User: The target is a co-chaperone DjlA N-terminal domain-containing protein from Bacteroidota.

Target sequence: MSQINFKQAVYAAMVAVAGEDEEVTKQEQRRVDTVFDHFMKLGDKEKKGVMDIWKAKQKDEFTKFVVSELKAYPKPDQMEAYMRIAQYINYAKNEYNQSSNVKLENGVDKARIEITKYWDRANVIKEQLDFTAIEYNAFIQKK

Starting minibinder: MSLFAEIIKEAGLTEEQAFNKLQKAFSSLAKKGYKGLSLADQMFINEVSYPTSELYQLFKNILSPKRRKAFIEMIKKGDKIIYEEIKKH

A model of the two together, with the target as the first chain:
């Protein structure tokens, strides 16, 4: 049975991708909030509810929690959640490129290392969800 | 393999067609902003802008060196548009 609503589950998924080992830094928290609020709406109490769960769990436990909560929703909702993760990672890439001297032609430097970590975490989540790459690509083509 | 990459491979685009497709997508981004794009256009731009993606590599390989430089500049401008749009709210 679901402990959080769908928007909270999407927010939690972003936190799972953004957060390092034991904590989410204030800077990482701002980035999550900036991206999430651009696409969806969630109240401060609901966000705090997610962050209280994050604080109560080890990183791997939180990721498993996020997967479990997302699997309670239909495939289109799971695909939307993954899409929002992908948008978060793209924003992180954009932010990094604005603040560094790394050239896009050599974009294998710092940006690749950091963004690869986010994609690795996103893939751990995606691999456990109930949709295929073909289904996801069809989903984004419809909109 | 992404659906975009499959479509581009099957289309057999000439260099000019590939460049025009990129130019149209990034011009639409500049005109409408990121949130104003269709979901498909958002995801296309995200994927084609990421240098390790199959889609980026397909376009890079079709384009001449001159147009590759133009493609890179489109990506840089697009990244800035997306960053500033999302940051503003």
């Amino acid at each position: 049975m679901s402990q959080i609503n769908f928007k909270q589950a999407v927010y939690a998924a972003m936190v799972a991708v953004a957060g390092e080992d034991e904590e989410v830094t204030k800077q990482e928290q701002r980035r999550v909030d900036t991206v999430f609020d651009h696409f969806m709406k969630l109240g401060d109490k609901e966000k705090k509810g997610v962050m209280d769960i994050w604080k109560a769990k080890q990183k791997d436990e939180f990721t498993k929690f996020v997967v479990s909560e997302l699997k309670a929703y239909p495939k289109p909702d799971q695909m939307e959640a993954y899409m929002r993760i992908a948008q978060y990672i793209n924003y992180a890439k954009n932010e990094y490129n604005q603040s560094s001297n790394v050239k896009l032609e050599n974009g294998v430097d710092k940006a690749r290392i950091e963004i690869t970590k986010y994609w690795d975490r996103a893939n751990v989540i995606k691999e456990q969800l109930d949709f295929t790459a073909i289904e996801y690509n069809a989903f984004i083509q419809k909109k | 393999m992404s659906l975009f990459a499959e479509i581009i491979k099957e289309a057999g685009l000439t260099e000019e067609q590939a460049f025009n497709k990129l130019q149209k997508a990034f011009s639409s981004l500049a005109k409408k902003g990121y949130k104003g794009l269709s979901l498909a256009d958002q995801m296309f731009i995200n994927e084609v802008s990421y240098p390790t993606s199959e889609l980026y590599q397909l376009f890079k390989n079709i384009l001449s060196p001159k147009r590759r430089k133009a493609f890179i500049e489109m990506i840089k401008k697009g990244d800035k548009i997306i960053y500033e749009e999302i940051k503003k709210h």

Advisor: All structures and binding effects discussed here are computed, not measured.

User: What does N46Q do to the binder?

Advisor: Predicted binding is weaker. N46, in helix 3, hydrogen-bonds to target N90. Glutamine keeps the amide but is longer, which may spoil that fit, though the mutant cannot be placed reliably.

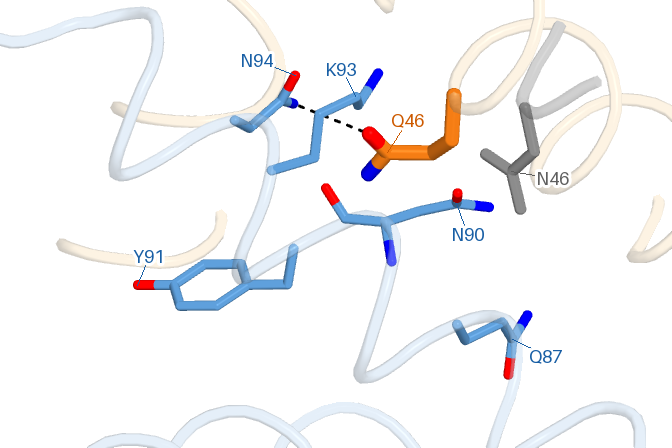
N46Q near target Q87 and N90, with the old side chain gray, the new one orange and target residues blue. Dashes in these pictures mark polar contacts in a single prediction; some don't hold up in repeat predictions, and the text doesn't count them.

User: And L39Q, in the same helix?

Advisor: It ranks better and becomes the reference. Leucine lies against target M83, I140 and K143. Glutamine keeps those contacts and hydrogen-bonds to the backbone of target F139 and I140, suggesting that this site rewards a polar tip able to reach the main chain.

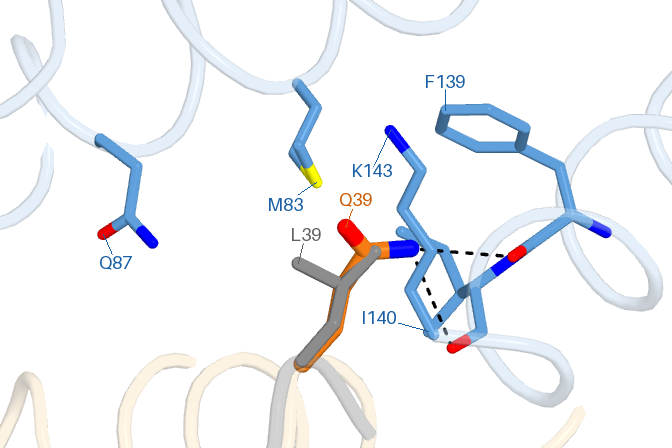
L39Q with target M83, F139, I140 and K143.

User: What about D79S, in helix 5?

Advisor: The modelled interaction gets weaker. D79 forms a salt bridge with target K93 and hydrogen bonds with N94 and N97. Serine bonds to target N94 and Q98 but has no charge to pair with the lysine, a likely cost in this setting.

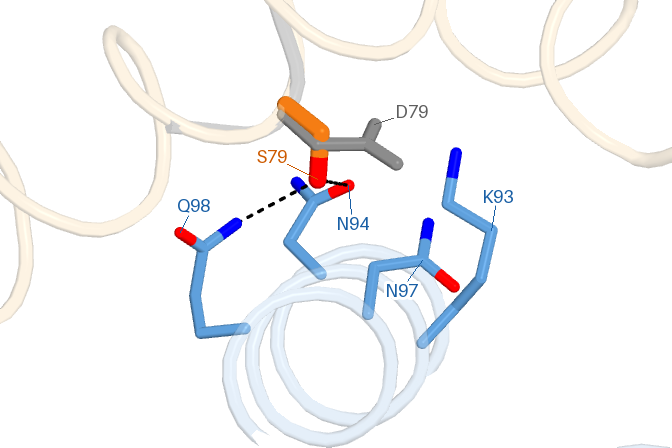
D79S with target K93, N94, N97 and Q98.

User: How does L3E fare?

Advisor: It scores far below the reference. L3, near the binder's N-terminus, rests on target N137. A charge may suit that spot poorly, but the mutant's position is too uncertain to tell.

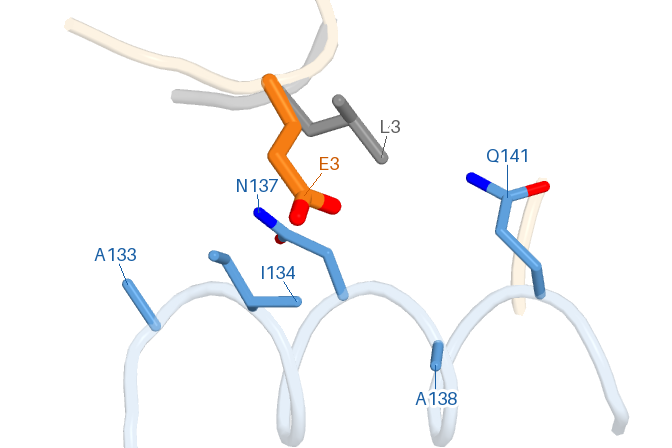
L3E overlaid on the reference pose, near target A133, I134 and N137.

User: What happens with N46H?

Advisor: Predicted binding is much weaker. In the reference, N46 hydrogen-bonds to target Q87 and N90. No dependable pose emerges with histidine; like glutamine, it may be too large to reproduce the asparagine's geometry.

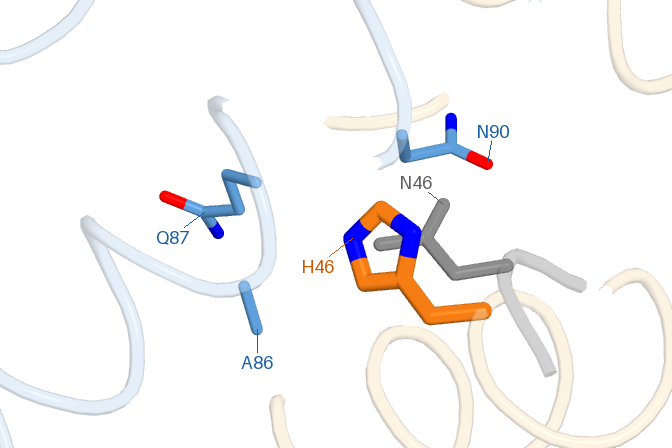
N46H with target A86, Q87 and N90.

User: And Y50D, in the loop after helix 3?

Advisor: This mutant scores above the reference and replaces it. Tyrosine touches target K93 and W119 and bonds to the backbone of I89 and N90. Aspartate instead hydrogen-bonds to W119, while binder S49 gains bonds to target K93. The smaller side chain may let the loop settle closer to that lysine.

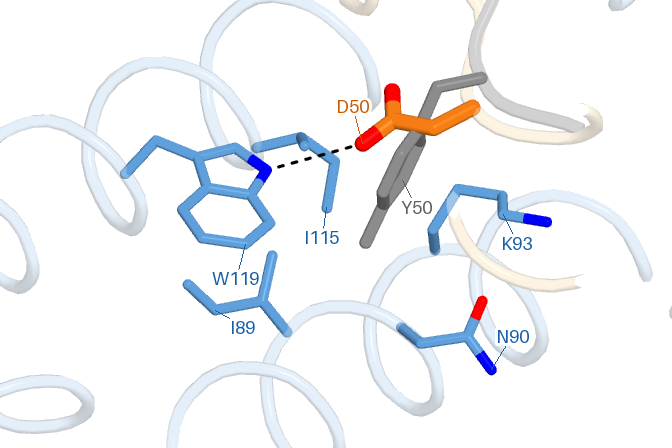
Y50D with target N90, K93 and W119.

User: What does T14S change?

Advisor: Predicted binding is much stronger, so the swap is kept. Neither residue at this loop position makes lasting contact with the target. Elsewhere, binder M1 gains a backbone hydrogen bond to target Y82 and contact with W119, and binder L3 reaches target A133. The effect looks indirect, perhaps a repositioning of the N-terminus.

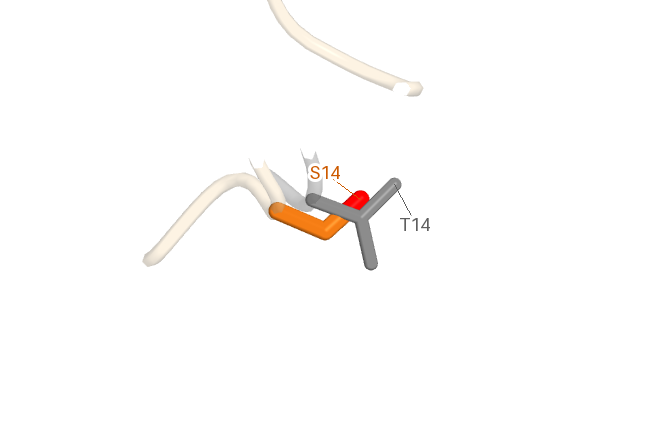
T14S, with no target residue close enough to draw.

User: How about Q39N+P51W+D79S?

Advisor: The mutant ranks far worse. N39 loses glutamine's bond to the target F139 backbone, and S79 gives up the salt bridge to target K93. W51 keeps proline's contact with target R112, adding A111 and a hydrogen bond to N97. Binder M1 and L3 also lose contacts, and no single swap can be blamed.

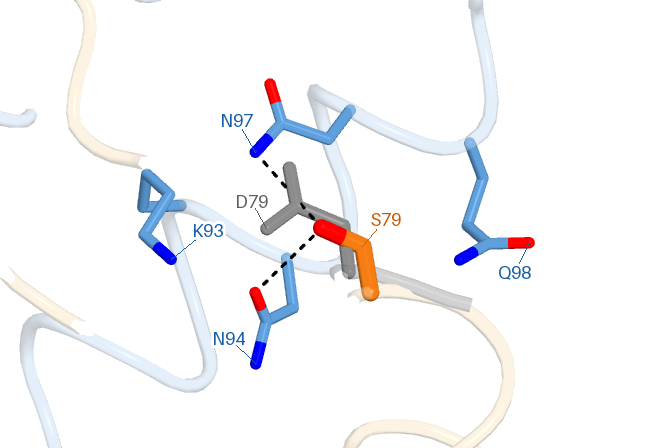
The D79S swap with target K93, N94, N97 and Q98.

User: And Q39E+D79S+Y83L?

Advisor: The modelled interaction gets much weaker. E39 forms a salt bridge with target R84, but sits near the like charge of E80 and loses the F139 backbone bond. S79 drops the pairing with target K93, while L83 retains tyrosine's contacts with target Y91, N94, E95 and Q98. N-terminal contacts go too, leaving several possible causes.

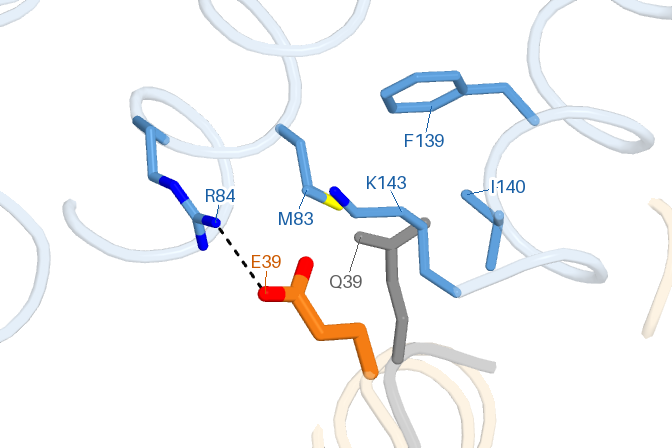
The Q39E swap with target M83, R84, F139 and K143.

User: What comes of Q39S+I82L+H89F?

Advisor: It scores far below the reference. The binder adopts another pose, in which none of the new residues steadily touches the target. Previously, Q39 met target M83, I140 and K143, I82 met N94, and H89 met H38. Which swap drives the shift is unclear.

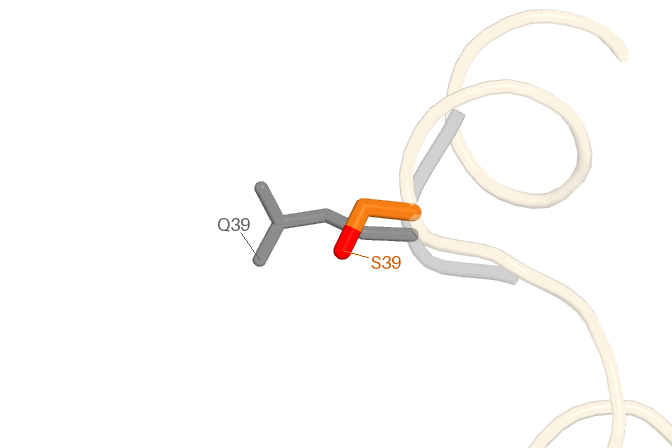
The Q39S swap, with the old binder overlaid on the new pose and no target residue close enough to draw.

User: What about K87R, in helix 5?

Advisor: Predicted binding is much weaker. Lysine and arginine are both positive, and both only graze target T34 and Y91. Binder M1 loses its hold on target Y82 and W119, but the local contacts do not explain why.

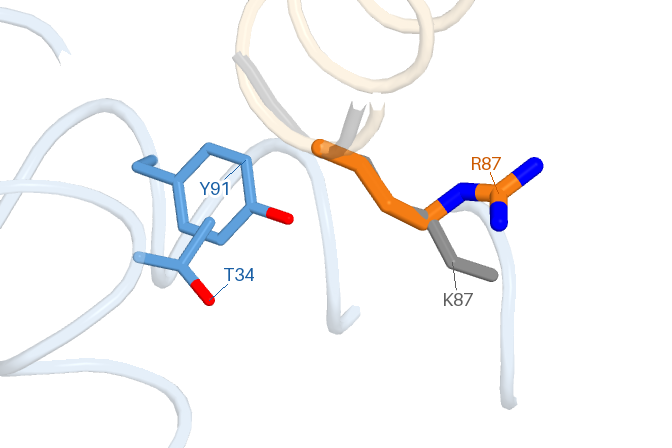
K87R with target T34 and Y91.

User: And P51L+Y83A+H89F?

Advisor: This ranks far worse, and the binder sits differently. L51 loses proline's contact with target R112, and A83 loses tyrosine's patch around target Y91 and Q98. F89 extends from target H38 to V35, F39 and Y91, yet that hydrophobic contact does not rescue the combination.

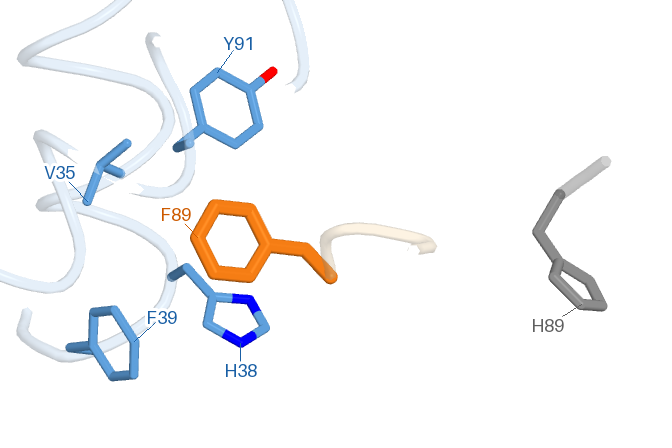
The H89F swap near target V35, H38, F39 and Y91, with the old binder overlaid on the new pose.

User: How does D79S alone do on the current reference?

Advisor: The modelled interaction gets much weaker, and the pose becomes uncertain. Aspartate pairs with target K93 and bonds to N94 and N97 here, so the loss of charge may again matter when nothing else changes.

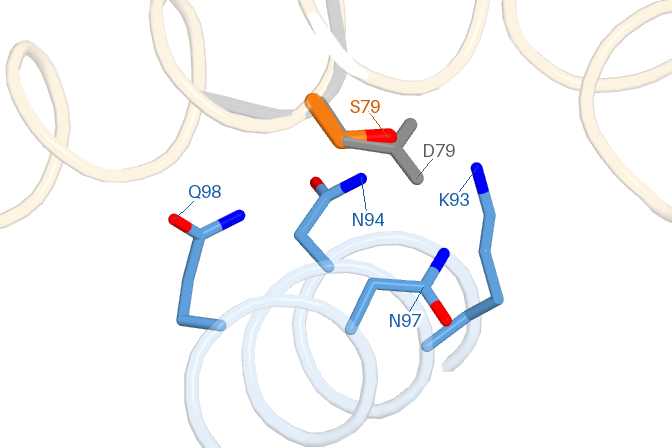
D79S overlaid on the reference pose, near target K93, N94 and N97.

User: And P51W alone?

Advisor: It scores far below the reference. Proline touches target R112 and restricts the loop's backbone. Tryptophan adds bulk and lifts that restriction, but without a trustworthy pose the cause remains open.

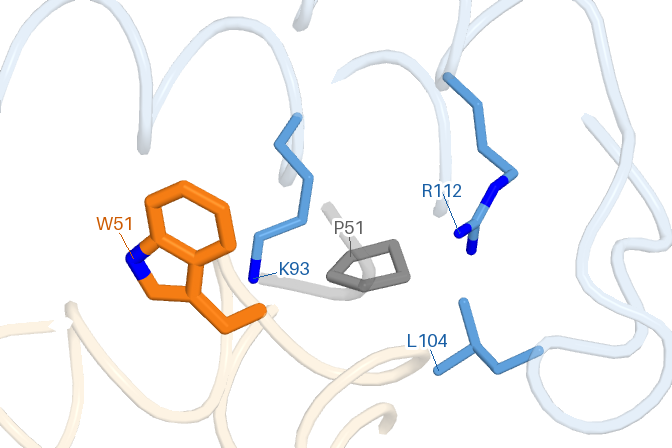
P51W overlaid on the reference pose, near target K93, L104 and R112.

User: What does Q39N do by itself?

Advisor: Predicted binding is weaker. Asparagine still touches target M83, I140 and K143, but the hydrogen bonds to the F139 and K143 backbone disappear. Its amide is probably a carbon short of reaching F139.

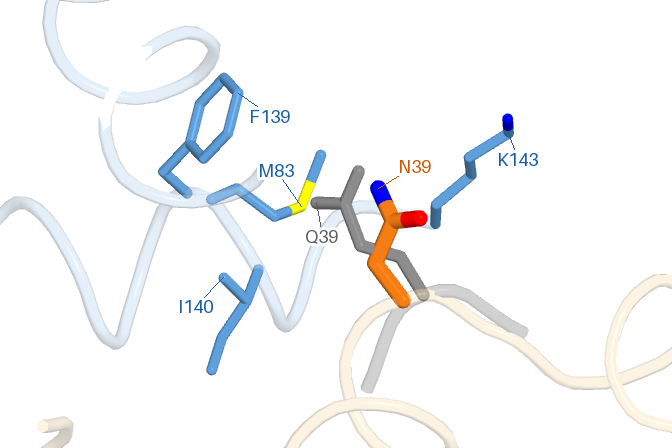
Q39N with target M83, F139, I140 and K143.

User: How about L3E+N46L+D50Q?

Advisor: The mutant ranks far worse. E3 keeps target N137 but loses leucine's nonpolar partners A133 and I134. L46 lies against target A86, Q87 and N90 without asparagine's hydrogen bond, and Q50 bonds to target N90 instead of W119. Any of these could contribute.

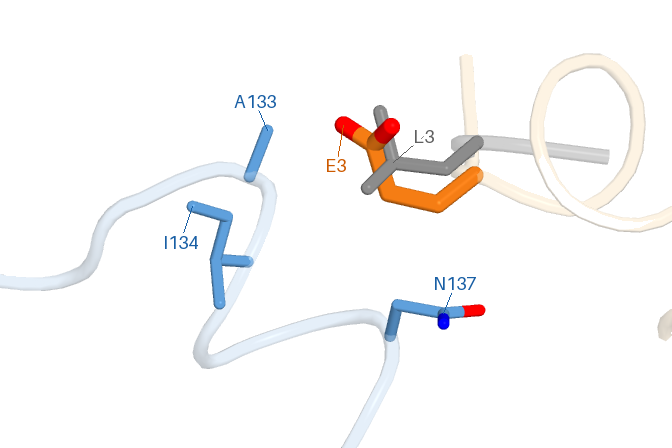
The L3E swap with target A133, I134 and N137.

User: And Q39H?

Advisor: The modelled interaction gets weaker. Histidine preserves the contacts with target M83, I140 and K143, including the main-chain bond to K143. Like asparagine, it misses the F139 backbone, which points to that bond as glutamine's advantage.

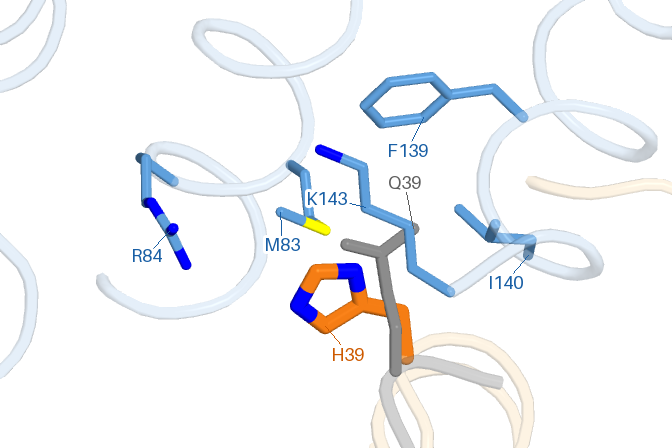
Q39H with target M83, F139, I140 and K143.

User: What about S49E, at the end of helix 3?

Advisor: It scores far below the reference. Serine hydrogen-bonds to target K93 through both side chain and backbone. Glutamate substitutes a salt bridge, while binder M1 and L3 lose contacts. The longer side chain may nudge the binder out of register despite the matching charges.

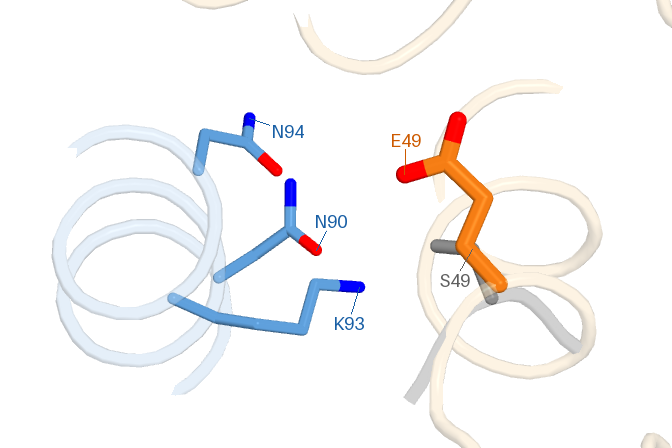
S49E with target N90, K93 and N94.

User: And P51W+K60L+D79S?

Advisor: Predicted binding is stronger, making this the new reference. Where proline touched only target R112, W51 nestles among K93, L104, A111, R112 and I115 and hydrogen-bonds to N97. S79 loses the salt bridge but bonds to target N94, N97 and Q98. Position 60, in helix 4, makes no lasting target contact with either side chain.

P51W and D79S each score far below the same reference alone, so the swaps appear to depend on one another. Serine may leave room for tryptophan near target K93. However, that pair also ranks far worse alongside Q39N, and K60L is never tested alone, so the credit belongs to the combination.

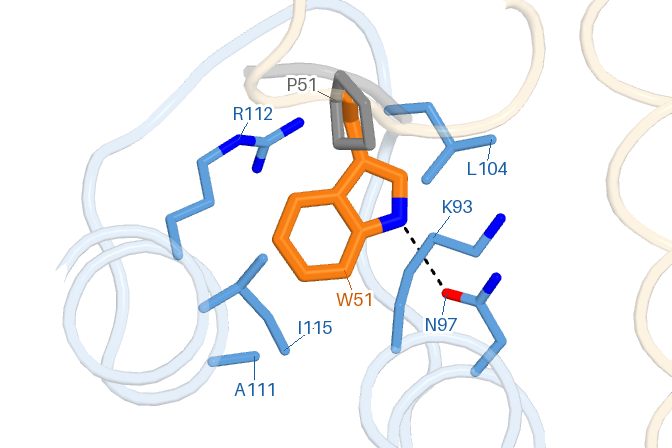
The P51W swap with target K93, N97, L104, A111, R112 and I115.

User: Which design is best overall?

Advisor: That last mutant, carrying T14S+L39Q+Y50D+P51W+K60L+D79S. It ranks far better than the start, and its interface is predicted with confidence.

Final sequence: MSLFAEIIKEAGLSEEQAFNKLQKAFSSLAKKGYKGLSQADQMFINEVSDWTSELYQLFLNILSPKRRKAFIEMIKKGSKIIYEEIKKH

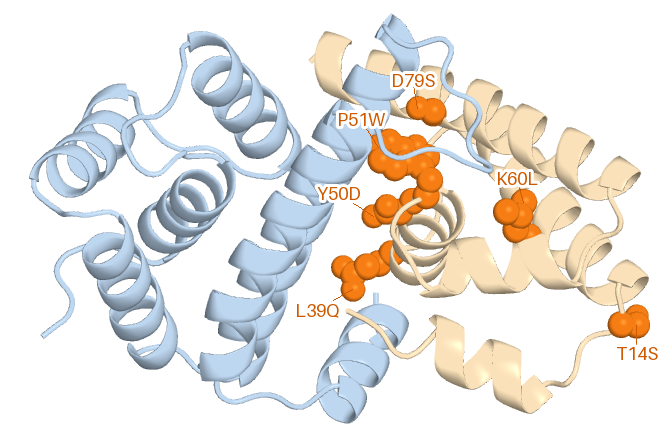
The final complex, with the target pale blue, the binder pale orange and side chains that differ from the start as orange spheres.

User: What does this target want from a binder?

Advisor: The predictions favor precisely sized polar residues on helix 3: glutamine at 39 to reach the backbone around target F139, asparagine at 46 for target Q87 and N90, and serine at 49 for target K93. In the following loop, they favor aspartate at 50, bonded to target W119. At the N-terminus, they favor leucine at 3 against target A133, I134 and N137, along with serine at 14, which seems to act indirectly.

Tryptophan at 51 and serine at 79 are favored only together and with leucine at 60; otherwise proline and aspartate do better. Binder M43, Y83, I86 and H89 supply further packing in the final model, though none is tested alone.

The predictions argue against glutamate at 3 or 49, larger side chains at 46, asparagine or histidine at 39, and arginine at 87. A new salt bridge or a conservative-looking swap is no guarantee of a better rank, especially when the N-terminal contacts are lost with it.